Nanobody design against 5-carboxymethyl-2-hydroxymuconate isomerase

The target is 5-carboxymethyl-2-hydroxymuconate isomerase, an enzyme from Bacteroidota.

Target sequence: MPHFIIHTNTKAIQSVDAQTILKTVHKQAVSSGLFDENDIKVRLVPFEKSLVAGKPDNDFIHVFGYIMGGRSTAQKSKLSEAIVKKLDELLNTENIAMNVYDFEPQTYFHRKMI

Starting nanobody: QVQLVESGGGLAKPGGSLRLSCVATGTLSSQSIMGWYRQAPGKDRELVAEIFSTGMTDYADSVKGRFTISRDDAKNAVYLQMSDLKSEDTAVYYCNIKDIRPSPTPASKDDYWGQGTRVTVSS

Structure prediction before any mutation:
């Protein structure tokens, strides 16, 4: 059930295709050992218009991790660090960051709970 | 104790084909990343292809469309079908298995390597 949502502008992905970025994040999520691979969902949303530090030509990439609670702060921090490090190796983008949110389990519902 | 046994390397002509095989002896967990790396003389080891337990694959740009990775979990095996071989494919090929045990507690990850199998592509 973990979701990794990648926000970026089109400038950040000109040198590396979106599928490579998606697979990189997926691979790091698997390698973390925190998740069943079958539950991992990764998607990328490129924004046509953006300002970074007030400039329309500056690029960025940001990963939002939404996971079920029960992992420690250290586990979540290691996950975000690993993903940011791999994206830094892959991209010539200065503005790379990630954060991790816990789902509230009592508001989570999926089809098999019907 | 996991050991990897590679086979299928050798000499090929340009445009030819080879099939590399790697079988793990011992017990693997249910979640692993299996792959092939290569190292040409004077170069760093590079990823060629990898395949996840779900069947998701990833390939180096230099081999996309020519090489196909597959796995057989019943045999703990990973295969690399190499087609349209080129001289730049000449290298020692290494099987790699990352055996991952997912857990909300400390996860374990073991990284296994084969001894390497030589592939030479020449006319």
């Amino acid at each position: 059930m973990p979701h990794f949502i990648i926000h970026t502008n089109t400038k950040a992905i000109q040198s590396v295709d979106a599928q490579t970025i998606l697979k990189t994040v997926h691979k790091q999520a698997v390698s973390s050992g925190l998740f069943d691979e079958n539950d991992i969902k990764v998607r990328l949303v490129p924004f046509e218009k953006s300002l970074v530090a007030g400039k329309p030509d500056n690029d960025f990439i940001h990963v939002f991790g939404y996971i079920m609670g029960g992992r420690s702060t250290a586990q979540k921090s290691k996950l975000s660090e690993a993903i940011v490090k791999k994206l830094d190796e892959l991209l010539n983008t200065e503005n790379i960051a990630m954060n991790v949110y816990d789902f509230e389990p009592q508001t989570y519902f999926h089809r098999k709970m019907i | 104790q996991v050991q990897l046994v590679e086979s299928g390397g050798g000499l090929a002509k340009p445009g030819g084909s080879l099939r590399l095989s790697c079988v793990a002896t011992g017990t693997l967990s249910s979640q692993s990343i299996m792959g092939w790396y290569r190292q040409a003389p004077g170069k760093d080891r590079e990823l060629v292809a990898e395949i996840f337990s779900t069947g998701m694959t990833d390939y180096a740009d230099s081999v996309k469309g020519r090489f196909t990775i597959s796995r057989d979990d019943a045999k703990n095996a990973v295969y690399l079908q190499m087609s349209d071989l080129k001289s730049e494919d000449t290298a020692v090929y290494y099987c790699n298995i990352k055996d991952i045990r997912p857990s909300p507690t400390p996860a374990s990850k073991d990284d296994y390597w084969g001894q390497g199998t030589r592939v030479t592509v020449s006319s």

The site considered here spans a target helix bearing Lys23 to Ser32, the loop from Gly33 to Asp36, and the helical Glu37 and Asn38. Beside these lie Arg71 and another helix bearing Gln75, Lys78, Leu79 and Ala82.

All structures and binding effects described here are computed, and none is measured. Each step changes the nanobody's binding loops (CDR1, CDR2 or CDR3) and is compared with the reference, the best design so far. The first reference is the starting nanobody, which has no reliable modelled position on the target. Numbering is sequential along each chain.

1. What does Q31N/S53T/P102V do, with a change in each CDR? Prediction: It scores below the reference. The changes shorten an amide side chain, add a methyl group and remove a proline ring. Neither design is placed reliably, so contacts cannot explain the result.

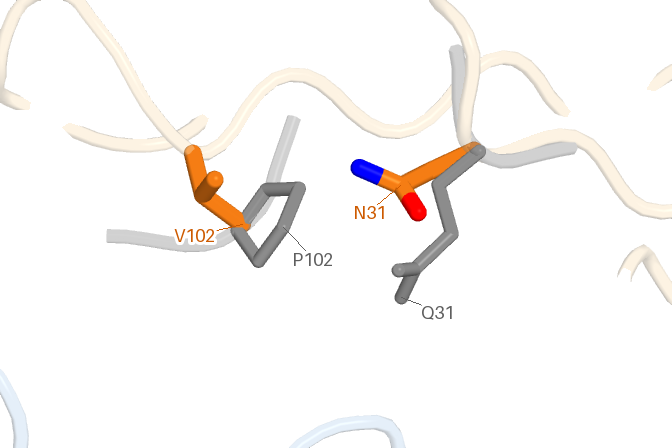
Q31N and P102V, with old side chains gray and new ones orange; target residues, blue in close-ups, are too distant to appear here. These views use one predicted model apiece and draw its polar contacts as dashes; the text goes by what most predictions agree on, which may be fewer bonds.

2. How does T57K/S103T/A107P fare? Prediction: It is inferior by the score. CDR2 gains a positive charge and CDR3 a methyl group and a rigid proline, but the binding position remains uncertain.

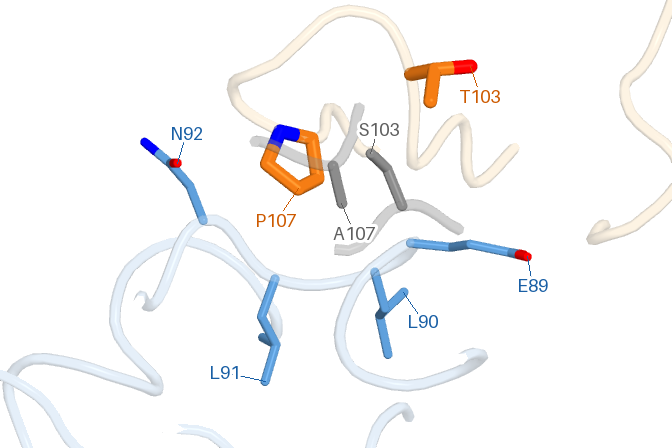
A107P and S103T, with target Glu89, Leu90, Leu91 and Asn92.

3. What follows from S53Y/D58Y/I100F/S103D, which puts aromatic rings into CDR2 and CDR3? Prediction: Binding is expected to weaken. Such rings can bury much surface when they meet a matching patch, but no dependable interface emerges.

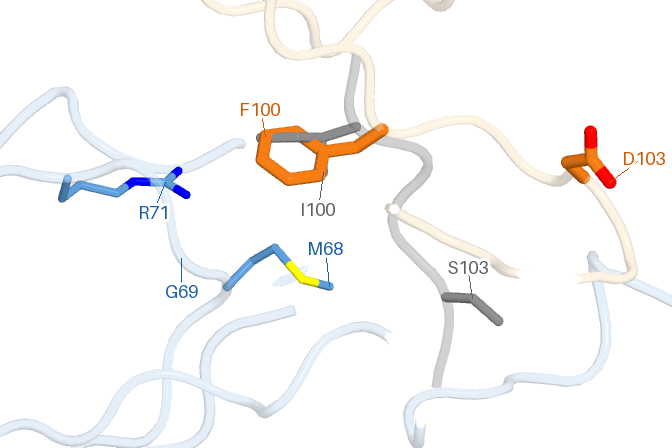
I100F and S103D, with target Met68, Gly69 and Arg71.

4. Is P102V/T105I/K109R, confined to CDR3, helpful or harmful? Prediction: It is predicted to be harmful. The loop gains branched hydrophobic side chains and keeps its charge, with no trustworthy contacts to account for the decline.

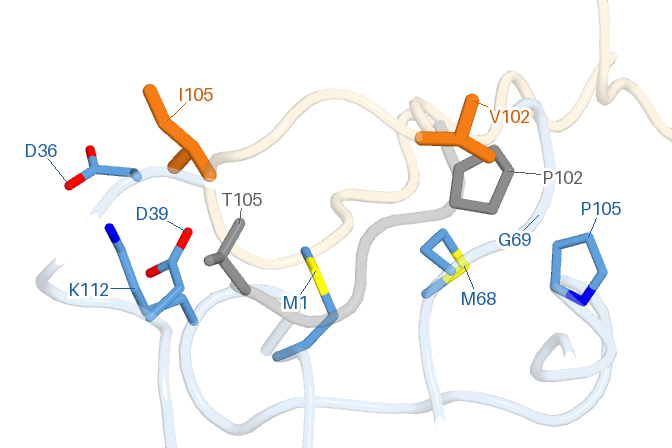
P102V and T105I, with target residues including Asp36, Asp39 and Met68.

5. Where does Q31N/M56L/P102V/S103T rank? Prediction: It scores below the reference. These changes, including a branched leucine for flexible methionine in CDR2, alter shape without altering charge, and the nanobody still has no settled placement.

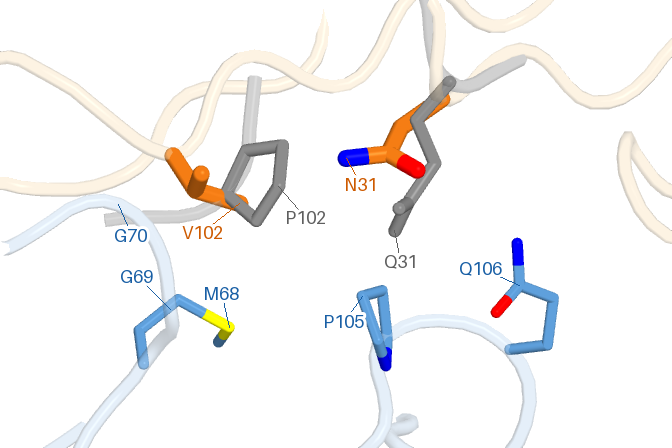
Q31N and P102V, with target residues including Met68, Gly69 and Pro105.

6. What is the effect of E50Q/D58L/P104Q? Prediction: It is predicted to be damaging, so the starting nanobody remains the reference. CDR2 loses negative charges and CDR3 a proline, but the modelled complex is too uncertain to supply a reason.

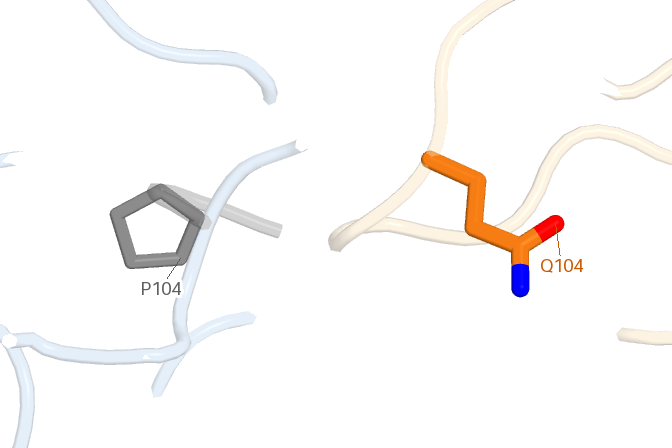
P104Q, with no target residue near enough to draw.

7. How does S30R/Q31N/M56L/P104Q compare? Prediction: It is superior by the score and becomes the reference. A credible interface appears. In CDR1, Arg30 forms a salt bridge with target Asp36, while Asn31 rests against that aspartate and hydrogen-bonds to the backbone of target Glu37. In CDR2, Leu56 lies against target Lys23 and His26, whose hydrocarbon stem and ring suit a nonpolar neighbour. Gln104 in CDR3 has no stable partner.

Only S30R is absent from the earlier steps, which suggests that its charge pairing matters. The combination is also new, however, so no single change can take the credit.

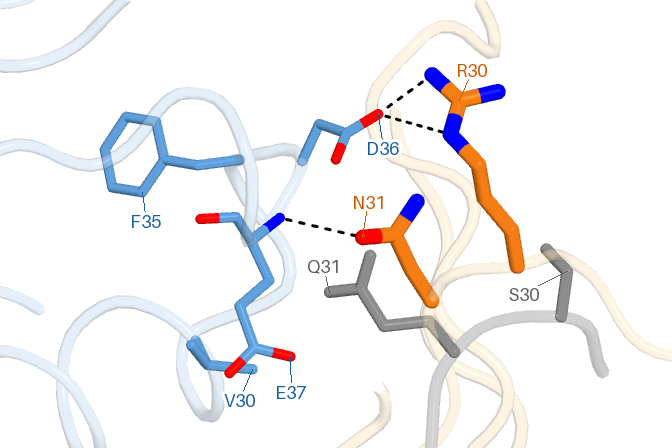
Q31N and S30R, with target Val30, Phe35, Asp36 and Glu37.

8. What happens with R30K/F52I/L56I/D58M? Prediction: It scores far below the reference, and its placement becomes unreliable. In the reference, binder Arg30 pairs with target Asp36, Phe52 covers target Lys27 and Val30, Leu56 meets target Lys23 and His26, and Asp58 grazes target Lys27. Lysine preserves charge and the isoleucines preserve hydrophobicity, so shape may matter too, although the effects cannot be separated.

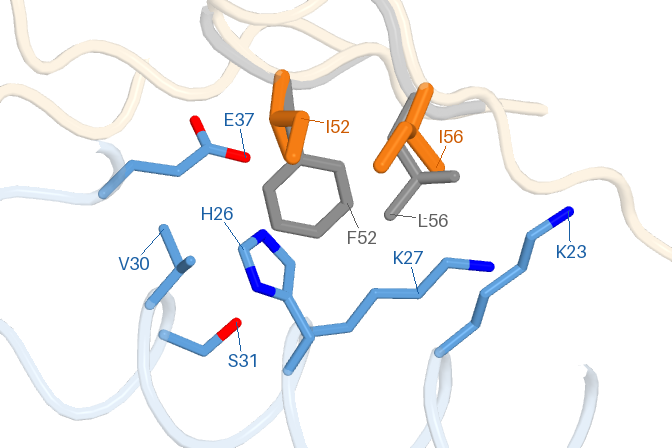
L56I and F52I, with target residues including Lys23, His26, Lys27 and Val30.

9. What comes of P102V/P106Y/K109P, which redistributes the prolines of CDR3? Prediction: It is predicted to strengthen binding greatly and becomes the reference. Where binder Pro106 has no lasting contact, Tyr106 nestles against target Ser32, Leu34, Lys78 and Leu79. Binder Val102 keeps the contact with target Phe35 but gives up Leu34 and Asp36. Binder Pro109 leans on target Ser31, replacing the lysine's hydrogen bond to that residue's backbone.

The nanobody also shifts. Its Glu50 gains packing and a salt bridge with target Lys27, which loses its hydrogen bond to the backbone of binder Thr57. Binder Asn31 trades its earlier contacts for a hydrogen bond to the backbone of target Phe35. A broad ring bridging the target's loop and helices plausibly explains the gain, but Y106's contribution is not isolated.

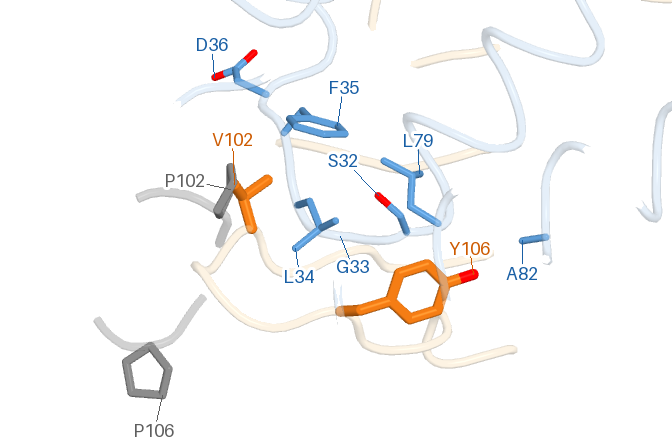
P102V and P106Y, with target residues including Ser32, Leu34, Phe35 and Leu79.

10. How does T57S/T105L/Y106E score? Prediction: It is far inferior by the score, with no dependable placement. In the reference, the backbone of binder Thr57 hydrogen-bonds to target Lys23, and binder Thr105 only skims the surface. Glutamate at 106 would replace a packed ring with a charge beside target Leu34 and Leu79, a likely cost despite nearby Lys78.

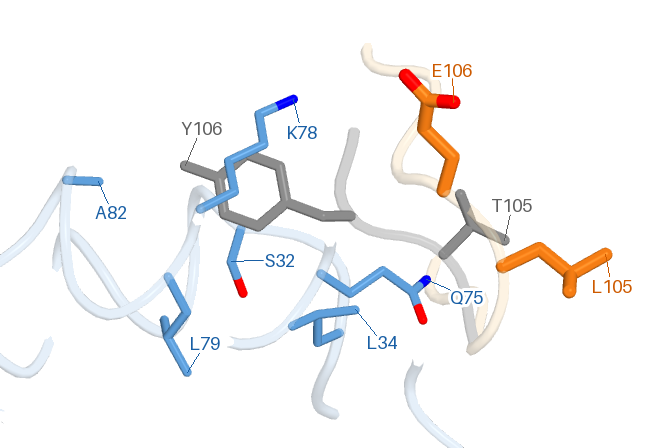
Y106E and T105L, with target residues including Leu34, Lys78 and Leu79.

11. Is Q104V/Y106D/A107G advantageous, tolerated or damaging? Prediction: It is predicted to be very damaging. Binder Gln104's hydrogen bond to target Arg71 gives way to one from the Val104 backbone to target Gln75. Short, charged Asp106 merely brushes that glutamine, losing the tyrosine's packing, and Gly107 lacks alanine's backbone bond to target Ser32. Binder Pro109 also leaves target Ser31. Binder Asn31 gains contacts with target Asp36 and Glu37, apparently too little to offset a looser CDR3.

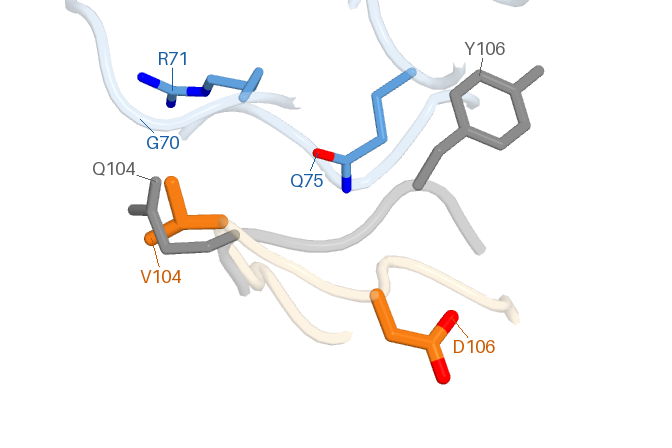
Y106D and Q104V, with target Gly70, Arg71 and Gln75.

12. What does F52Y/T105S/Y106L/A107S do? Prediction: Binding is expected to weaken sharply, and no reliable complex remains. Binder Phe52 sits among target His26, Lys27, Val30 and Glu37 in the reference, where an added hydroxyl may not fit. Leucine at 106 is hydrophobic but lacks tyrosine's flat face and reach. Either could be responsible, as could the serines flanking position 106.

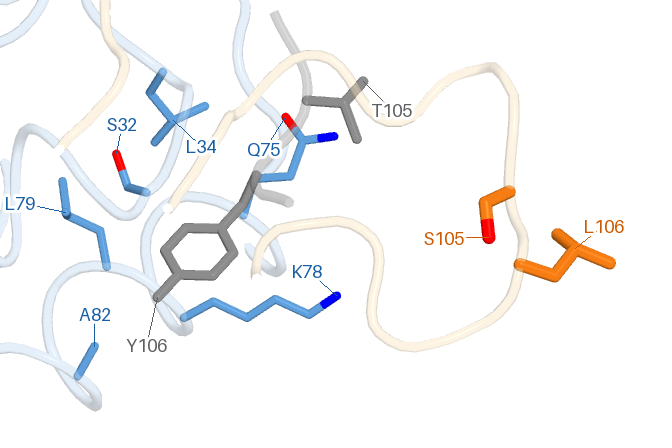
Y106L and T105S, with target residues including Ser32, Leu34 and Leu79.

13. Where does N31G/S53V/L56S/P109I stand? Prediction: It scores far below the reference and cannot be placed with confidence. Glycine removes the amide that bonds to target Phe35, serine offers little nonpolar surface to target Lys23 and His26, and isoleucine replaces the ring against target Ser31. Valine might also disturb binder Ser53's backbone bond to target Glu37.

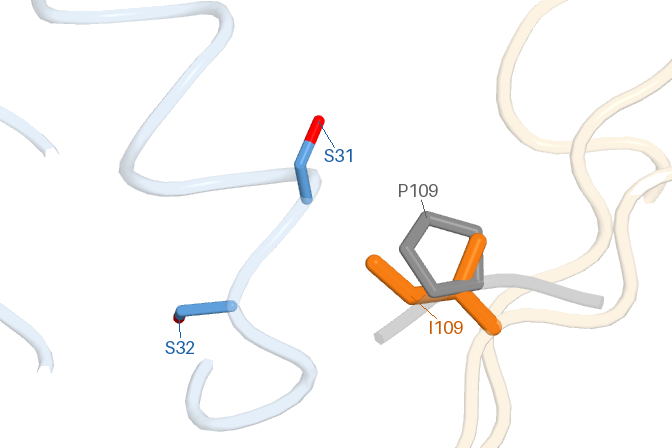
P109I, with target Ser31 and Ser32.

14. What results from S103R/Y106K/A107G, which adds positive charge to CDR3? Prediction: It is predicted to be very harmful, leaving the binding position unresolved. In the reference, binder Ser103 and Ala107 bond backbone to backbone with target Gly33 and Ser32, respectively. Flexible glycine may loosen this arrangement, while lysine at 106 loses the ring and may be repelled by target Lys78.

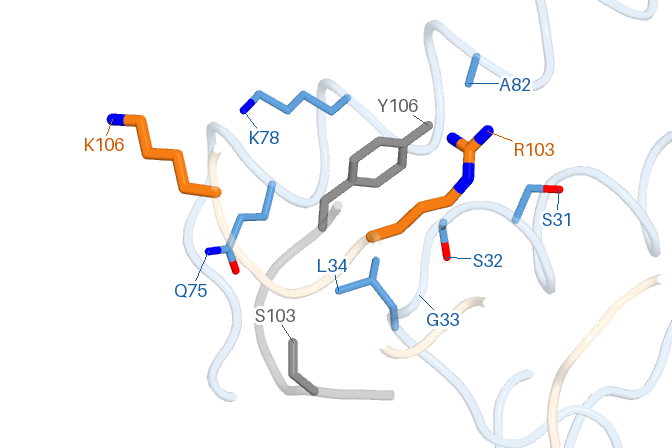
Y106K and S103R, with target residues including Ser32, Gly33, Leu34 and Lys78.

15. How does S53I/T54F/L56F/R101H fare? Prediction: It is much inferior by the score, and the interface is no longer well defined. The reference holds target Glu37 through the backbones of binder Ser53 and Thr54 and the threonine's hydroxyl. Phenylalanine removes that hydroxyl, and the added bulk at 53, 54 and 56 may crowd CDR2. Binder Arg101 has only a glancing contact with target Gly33 to lose.

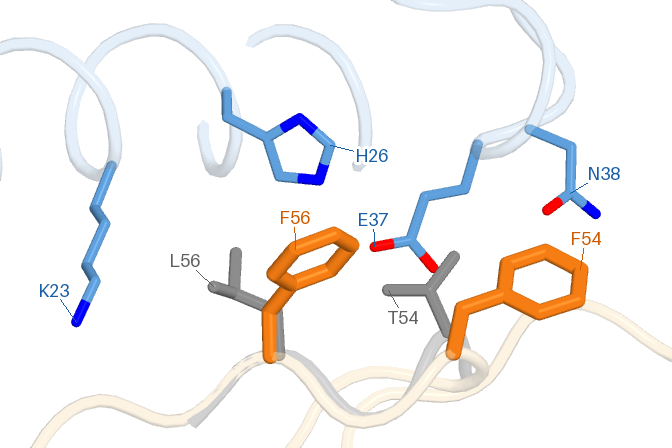
T54F and L56F, with target Lys23, His26, Glu37 and Asn38.

16. What is the effect of T54I/S103P/Q104I? Prediction: It is predicted to weaken binding greatly, with no convincing placement. Isoleucine side chains cannot reproduce the hydrogen bonds from binder Thr54 to target Glu37 or from binder Gln104 to target Arg71. Proline restricts the backbone and lacks an amide hydrogen, which may upset the pairing with target Gly33.

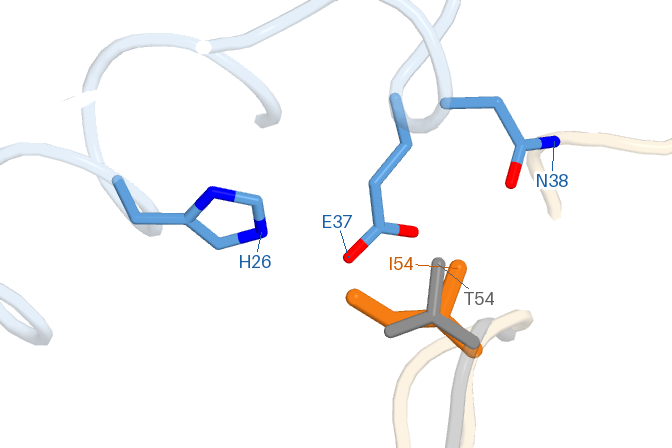
T54I, with target His26, Glu37 and Asn38.

17. How does N31Y/S53D/T57Q/I100L compare? Prediction: It scores far below the reference, and its position is uncertain. Tyrosine may be too large where binder Asn31 bonds to target Phe35, and aspartate at 53 may repel target Glu37. The other changes could disturb binder Thr57's backbone bond to target Lys23 and binder Ile100's fit against target Val30.

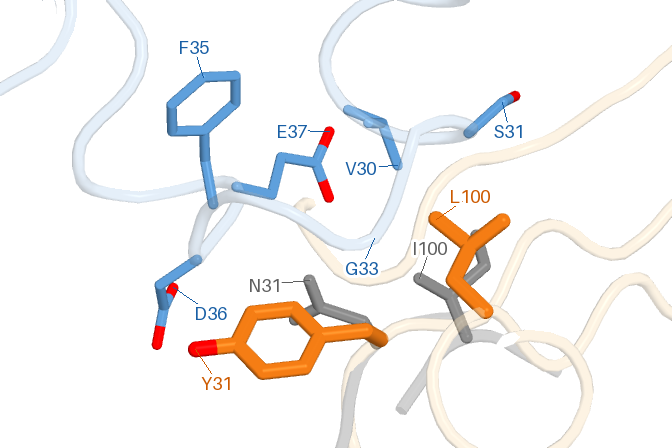
I100L and N31Y, with target residues including Val30, Phe35, Asp36 and Glu37.

The best design overall comes from step 9 and carries S30R/Q31N/M56L/P102V/P104Q/P106Y/K109P. It scores far above the start, and its interface is predicted with moderate confidence.

Final sequence: QVQLVESGGGLAKPGGSLRLSCVATGTLSRNSIMGWYRQAPGKDRELVAEIFSTGLTDYADSVKGRFTISRDDAKNAVYLQMSDLKSEDTAVYYCNIKDIRVSQTYASPDDYWGQGTRVTVSS

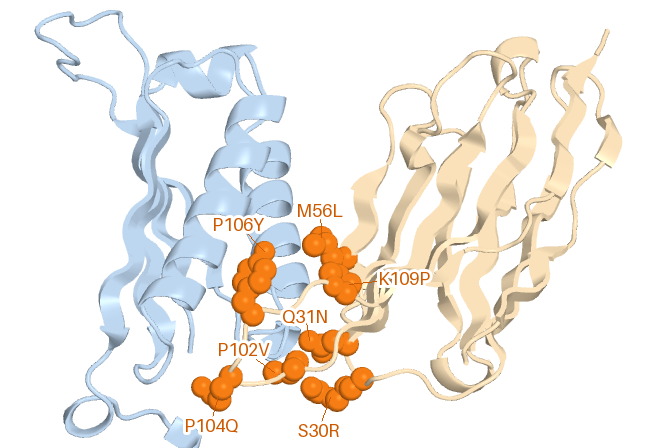
The final complex, with the target pale blue, the binder pale orange and side chains that differ from the start as orange spheres.

Because the changes come in groups, what this target wants at each position is an inference. In CDR3, the predictions favor tyrosine at 106 against target Ser32, Leu34, Lys78 and Leu79. Around it, they favor nonpolar Ile100, Val102 and Pro109, a polar Gln104 for target Arg71, and small residues at 103 and 107 whose backbones pair with the target's.

In CDR1 and CDR2, they favor complementary charges, with binder Arg30 facing target Asp36 and binder Glu50 facing target Lys27. The binder's hydrophobic Ile33, Phe52 and Leu56 cover the target helix from Lys23 to Val30, while its compact, polar Asn31, Ser53 and Thr54 hydrogen-bond to target Phe35 or Glu37.

The predictions disfavor combinations that put a charged residue or leucine at binder position 106, replace Phe52 or Leu56, or bring bulk or negative charge beside target Glu37.